# Fitting a nanobody to the strand face of CdiI-2

This site on CdiI-2, an immunity protein from Burkholderia, poses a mixed chemical problem. Its strands carry leucine, isoleucine and phenylalanine, while aspartate, arginine and lysine lie close by. Covering the nonpolar surface risks taking water away from those charges.

Target sequence: MAIDLFCYLSIDRGAAESDLNKIRSNHSELFEGKFLISPVRDADFSLKEIAAEHGLVAESFFLVSLNDKNSADLIPIVSKILVDGFNGGAILILQDNEYRR

Starting nanobody: EVQLVESGGGVVQPGRSLRLSCAASGFTISDYAMHWVRQAPGKGLEWIGNIWSGGNTYYNPSLKSLVTISRDDSTNTLYLQMNSLRAEDTAIYYCARGYGSARFPYLDFIFSWGKGTLVTVSS

Co-folded model of the target and the binder:
């Protein structure tokens, strides 16, 4: 079963990538084999539209994909870590691009 | 070590069909989104479609009627079936591994690429 966390950020790509690298380093046991984190990208028009439907002006975006099917119960913990891990901006997390976390 | 090896390319006449294969090693293809991407001479990369870990497929709308993506989990092999080939389908075809996405993945979310196999559609 594939589960993706669609992560929209109000901060720019460079700032987001810097914070995300710290998050990965601080929680390596989760992100070494259980969840994969994509590169951060600039939010294009389609991504900005989706985030705007949920009240966020998105500048950047990344995915967190479940990589180990036995770790799905960790999704709430991963979501909390991501929400707490970004400085100076808002984050919107949608599971499979529809279910807000 | 992760490897993706495409095969099945070659010269084919317009109107004919062709099936490409991608043998994967170093990972289990059913755990990832697997993609086909092509690059026509002098053009940029064009995403063809993907198959998700659950077996769902998504296609570039402009190609949807012409292509089918499938996989064989027992042989760890990805397939691209192409029908009614045209000269404009001449391209290098790449197999790729990426992060899952439901609809239209961004190419910058691909982190493993094959070397490509050339398909030439010519009379």
């Amino acid at each position: 079963m594939a589960i993706d966390l669609f992560c929209y950020l109000s901060i720019d790509r460079g700032a987001a990538e810097s914070d995300l690298n710290k998050i990965r380093s601080n929680h390596s046991e989760l992100f070494e084999g259980k969840f994969l984190i994509s590169p951060v990208r600039d939010a294009d028009f389609s991504l900005k539209e989706i985030a705007a439907e949920h009240g966020l002006v998105a500048e950047s975006f990344f995915l967190v994909s479940l990589n180990d099917k036995n770790s799905a119960d960790l999704i709430p913990i991963v979501s909390k870590i991501l929400v707490d891990g970004f400085n100076g901006g808002a984050i919107l997390i949608l599971q499979d691009n529809e279910y807000r976390r | 070590e992760v490897q993706l090896v495409e095969s099945g390319g070659g010269v084919v006449q317009p109107g004919r069909s062709l099936r490409l294969s991608c043998a994967a090693s170093g990972f289990t293809i059913s755990d990832y989104a697997m993609h086909w991407v092509r690059q026509a001479p002098g053009k940029g990369l064009e995403w063809i479609g993907n198959i998700w870990s659950g077996g769902n497929t998504y296609y570039n709308p402009s190609l949807k009627s012409l292509v089918t993506i499938s996989r064989d989990d027992s042989t760890n092999t990805l397939y691209l079936q192409m029908n009614s080939l045209r000269a404009e389908d001449t391209a290098i075809y790449y197999c790729a591994r990426g992060y899952g996405s439901a609809r239209f993945p961004y190419l910058d979310f691909i982190f493993s690429w094959g070397k490509g196999t050339l398909v030439t559609v010519s009379s």

All structures and effects described here come from a prediction model, not from measurement, and real binding may differ. Numbering is sequential along each chain, with no antibody scheme. Target residues are always marked as such, and all others belong to the binder. The parent sequence is the best design so far.

## The CDR3 contact surface and neighbouring loops

For the G100->L, S101->R mutant, we'd expect weaker binding than the parent sequence's. In the parent, these small CDR3 residues both graze target D4, with G100 also near target L63 and S65 and S101 near target F6. The mutant cannot be placed reliably, perhaps because this stretch has little room for long side chains.

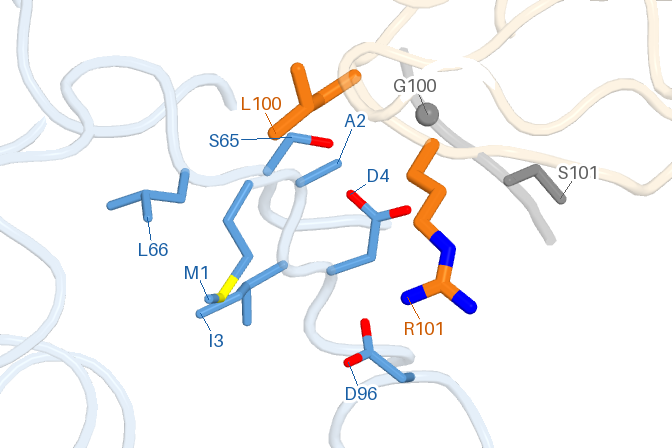
S101->R and G100->L overlaid on the parent's pose near target A2, D4 and S65, with old side chains gray, new ones orange and target residues blue. Dashes in these pictures mark polar contacts in a single prediction; the text follows the consensus of the predictions, so the two can differ.

With I29->F and R103->K included, the binder is predicted to underperform the parent sequence. Neither I29 in CDR1 nor R103 in CDR3 has a lasting partner on the target. The mutant's binding position is uncertain, and the contacts do not explain why.

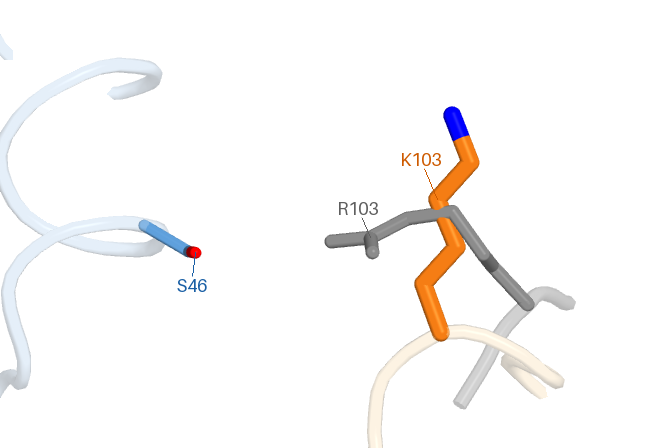
R103->K, shown with target S46.

The forecast for the Y99->K, D108->K mutant is that it binds the target worse. In the parent's CDR3, Y99 lies across target L36, I37 and S38 and hydrogen-bonds to the backbone of target I37, while D108 forms a salt bridge with target R41. No dependable complex emerges with the lysines. Losing the ring and facing arginine with a like charge are both plausible costs.

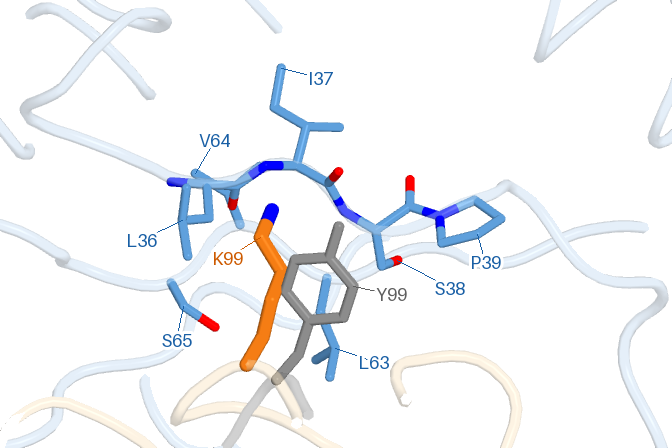
Y99->K overlaid on the parent's pose beside target L36, I37 and S38.

The binder is changed by W52->V, Y99->M and F109->L, and what follows in the model is impaired binding. W52 in CDR2 rests against target A2 and D4. In CDR3, Y99 covers its strand and F109 spans target S38, P39, R41, F61 and L63. Swapping these rings for smaller side chains leaves no clear binding mode, though no single change can be blamed.

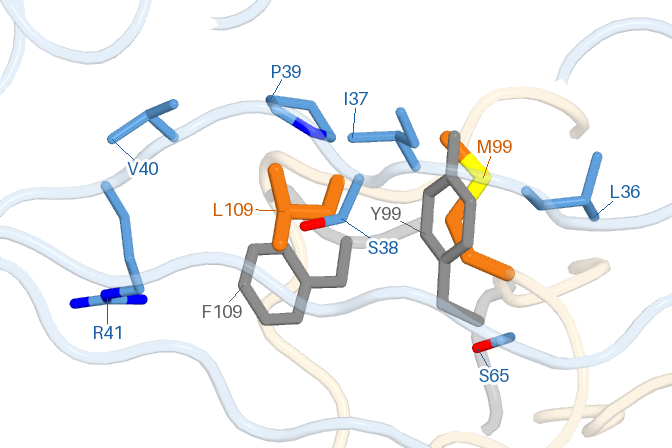
Y99->M and F109->L overlaid on the parent's pose along target L36 to R41.

For F111->Y, the model expects binding to fall. F111 in CDR3 leans on target L36, and adding just a hydroxyl leaves the binder without a trustworthy placement. That contact alone does not account for such sensitivity.

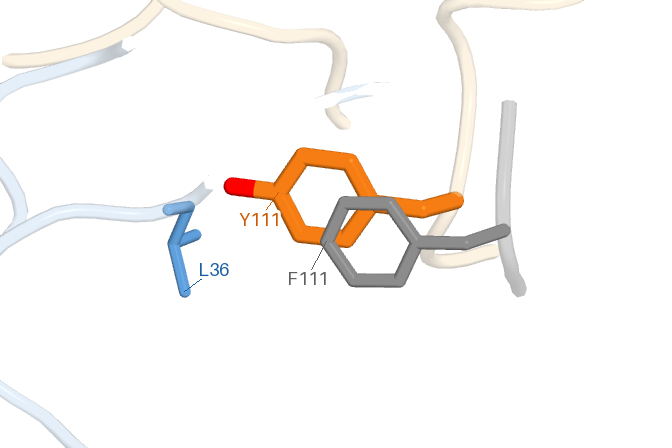
F111->Y beside target L36.

Relative to the parent sequence, the Y99->D, D108->E mutant probably binds worse, according to the model. Glutamate keeps the charge that pairs with target R41, but aspartate is a poor chemical substitute for a ring lying on target L36 and I37. That makes position 99 the likelier culprit, although the complex is too uncertain to inspect. The starting sequence remains the parent.

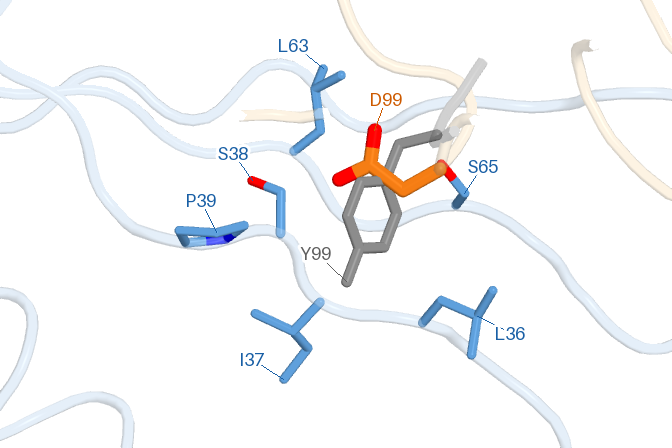
Y99->D overlaid on the parent's pose near target L36, I37 and S38.

## Around target R41 and D4

For the Y32->H, W52->D, D108->E mutant, we'd expect stronger binding than the parent sequence's. E108 keeps the salt bridge to target R41 and, being longer, also lies against that residue. In CDR1, Y32 contacts target L36 and hydrogen-bonds to target N67, whereas H32 only brushes the latter. D52 gives up the tryptophan's contacts with target A2 and D4.

Elsewhere, D31 gains a salt bridge to target K69, and both S101 and the A102 backbone gain hydrogen bonds to target D4. Y99 loses its contact with target L36 and its bond to target I37. The binder seems to trade some aromatic contact for polar pairing, but the credit cannot be divided. All three changes carry forward.

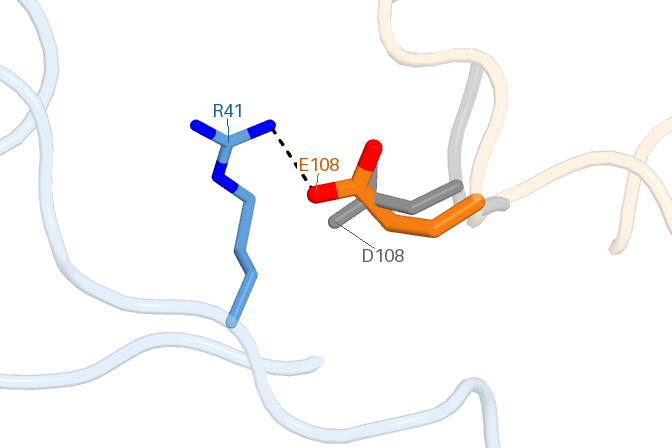
D108->E beside target R41.

As long as it carries G100->N and S101->R, the binder is expected to trail the parent sequence. S101 now sits against target A2 and hydrogen-bonds to target D4 through side chain and backbone, while G100 still skims the surface. The mutant has no reliable placement. Arginine could in principle pair with aspartate, so crowding may matter more here than charge.

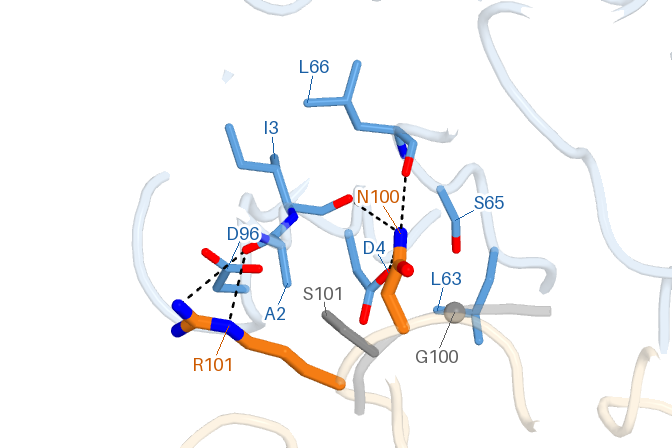
S101->R and G100->N near target D4, L63 and S65.

The prediction for the A102->S, F111->Y mutant is that it binds the target better. S102 keeps alanine's backbone hydrogen bond to target D4 and adds a side-chain bond to it, in place of contact with target F6. Y111 settles against target L36, which F111 only grazes in this parent, and Y99 regains that leucine too.

Both changes carry forward. Since F111->Y alone is unfavorable in the starting design, either its effect depends on the surrounding sequence or the serine outweighs it.

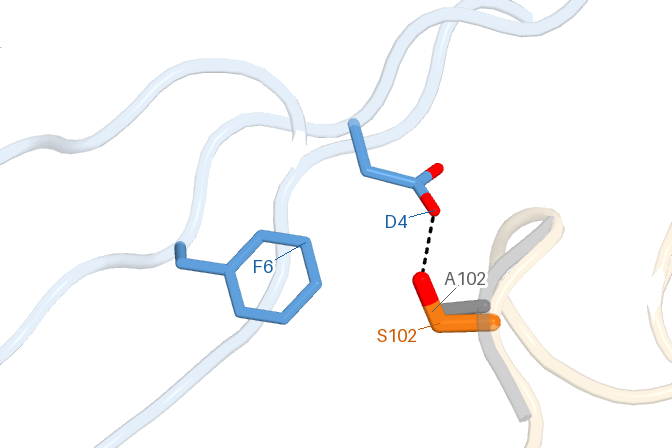
A102->S with target D4 and F6.

The binder is changed by R103->G, and the computed result is enhanced binding. Neither residue holds a contact with the target, so the contacts offer no explanation. Glycine may let CDR3 bend more comfortably, or shedding a positive charge may help. G103 joins the parent sequence.

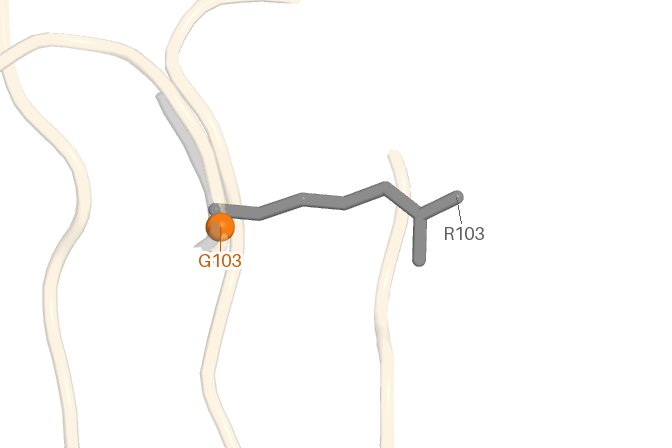
R103->G, with no target residue near enough to draw.

## Around target L36 and K69

For Y99->M with Y111->Q, the model expects binding to drop. M99 still covers target L36, I37 and S38 and reaches target L63, but it lacks tyrosine's contact with target P39 and its backbone hydrogen bond to target S65. Q111 hardly reaches target L36, and R97 loses its hydrogen bond to target N67. Flat rings may seat this part of CDR3 better than flexible chains do.

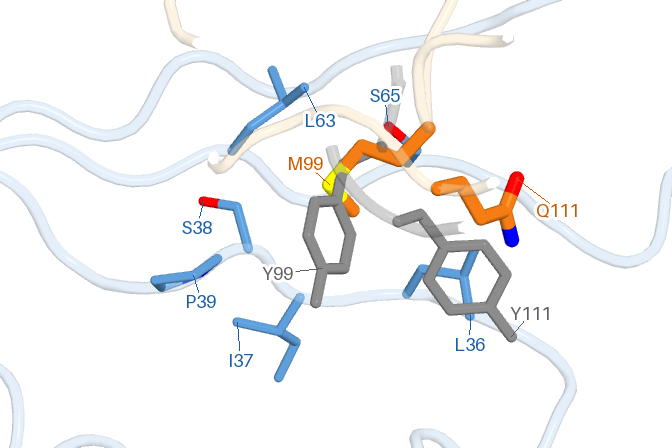
Y99->M and Y111->Q near target L36, P39, L63 and S65.

Relative to the parent sequence, D31->S is predicted to bind worse. D31 in CDR1 forms a salt bridge with target K69, whereas neutral serine makes only glancing contact with target A2. F109 picks up target F62, apparently without making up the difference. As a lone change, this is good evidence that the charge pair is useful.

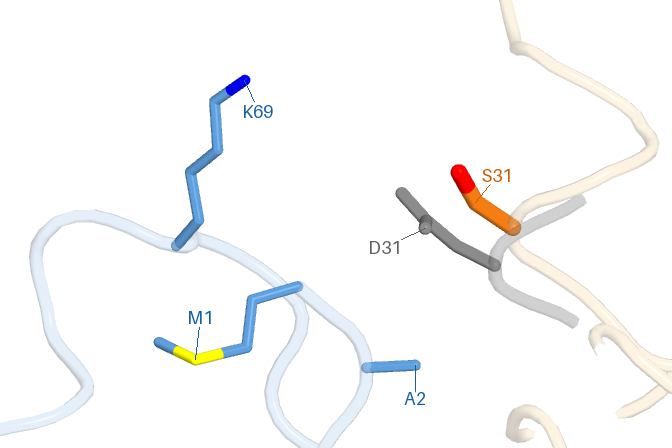
D31->S with target M1, A2 and K69.

For the M34->I, Y111->F mutant, we'd expect binding to be weaker than the parent sequence's. Position 34 in CDR1 has no persistent target contact in either form, and either ring at 111 rests on target L36. The contacts leave open whether the cost is the missing hydroxyl or an effect within the nanobody.

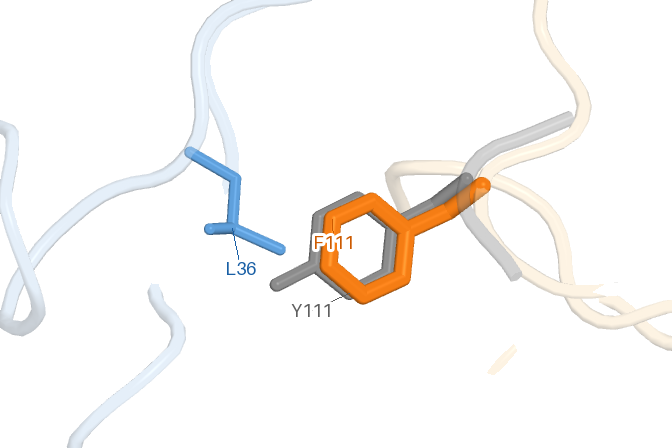
Y111->F beside target L36.

## CDR3 across the strands and toward the helix

With S101->V, F109->M and Y111->L included, the binder is predicted to fall far short of the parent sequence. Valine lacks the hydroxyl that bonds to target D4. The other changes remove the ring lying on target S38, R41 and F61 and the ring on target L36. No convincing complex results, which suggests that nonpolar character alone is not enough across these positions.

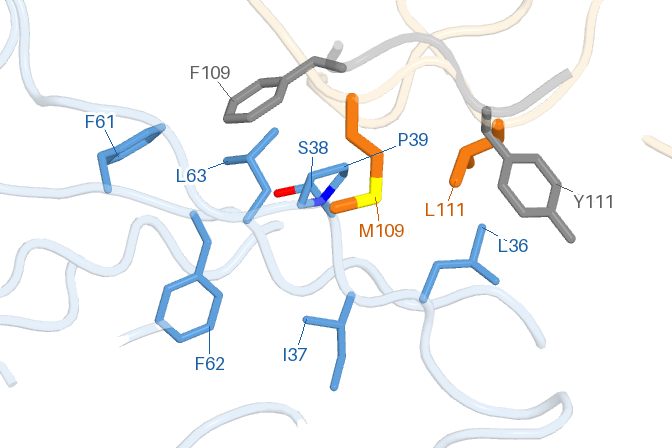
F109->M and Y111->L overlaid on the parent's pose near target L36, S38 and F61.

The forecast for the G100->L mutant is that it binds the target far worse. Glycine lies just within reach of target D4, L63 and S65, and with leucine the model cannot settle on a binding position. Those light contacts probably mark a gap too narrow for a bulky side chain, or a backbone shape that needs glycine. Either reading fits the earlier mutants containing L100 or N100.

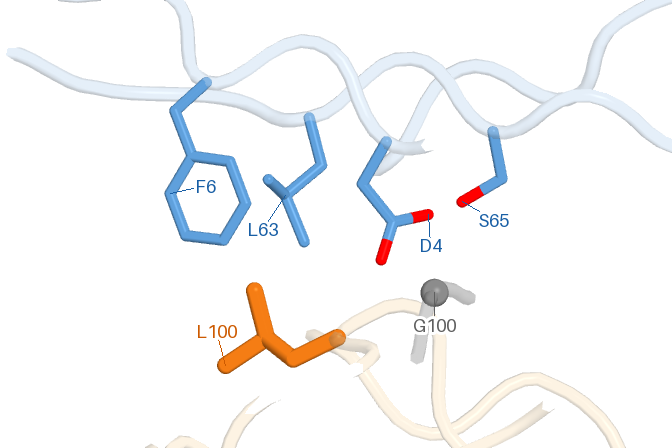
G100->L among target D4, F6, L63 and S65.

The binder is changed by I29->V, D52->W and S102->G, and a large impairment of modelled binding follows. Position 29 stays out of contact. S102, which in the current parent rests on target F6, loses that contact as glycine, while W52 takes it up. F109 gains target P39, but Y99 loses its backbone bond to target S65. A looser CDR3 or a shift caused by the tryptophan could be responsible.

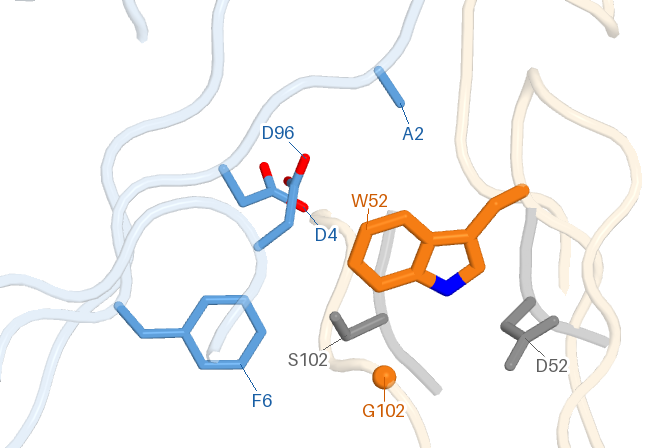
S102->G and D52->W near target A2, D4 and F6.

For Y99->E, Y106->W and Y111->I together, the model expects binding to fall sharply. Y106 in CDR3 lies against target R41, D44 and L47 and hydrogen-bonds to that aspartate, a geometry tryptophan may not reproduce. The other changes strip the rings from target L36 and introduce a charge nearby. The mutant has no credible placement, and the three effects cannot be separated.

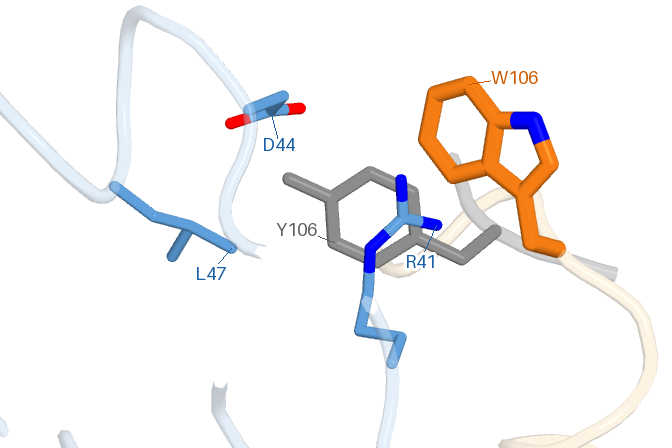
Y106->W overlaid on the parent's pose with target R41, D44 and L47.

## The whole interface

The best design carries Y32->H, W52->D, A102->S, R103->G, D108->E and F111->Y. It is predicted to bind far better than the starting nanobody, and its interface is modelled with moderate confidence.

Final sequence: EVQLVESGGGVVQPGRSLRLSCAASGFTISDHAMHWVRQAPGKGLEWIGNIDSGGNTYYNPSLKSLVTISRDDSTNTLYLQMNSLRAEDTAIYYCARGYGSSGFPYLEFIYSWGKGTLVTVSS

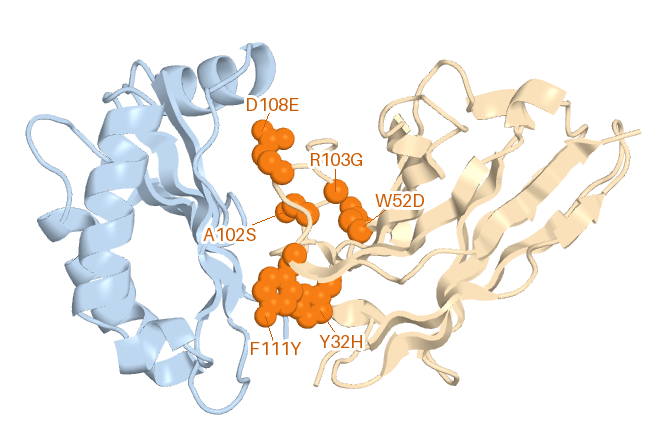
The final complex, with the target pale blue, the binder pale orange and side chains that differ from the start as orange spheres.

The predictions favor an interface carried mainly by CDR3, with aromatic rings over the nonpolar surface. Y99 and Y111 share target L36, F104 covers target F6, F61 and L63, and F109 lies on target S38, R41 and F61. Y106 reaches target L47 and bonds to target D44. Support for these rings comes mostly from contacts and combined changes, and F104 is untested.

Around them, the predictions favor matched polar partners: aspartate at 31 for target K69, an acid at 108 for target R41, serine at 101 for target D4 and arginine at 97 for target N67. They also favor small residues from 100 to 103, with the clearest evidence for glycine at 100 and 103. They disfavor bulk at 100 and loss of the acid at 31. Less directly, they argue against arginine or valine at 101, a positive charge at 108, and non-aromatic replacements at 99, 109 and 111.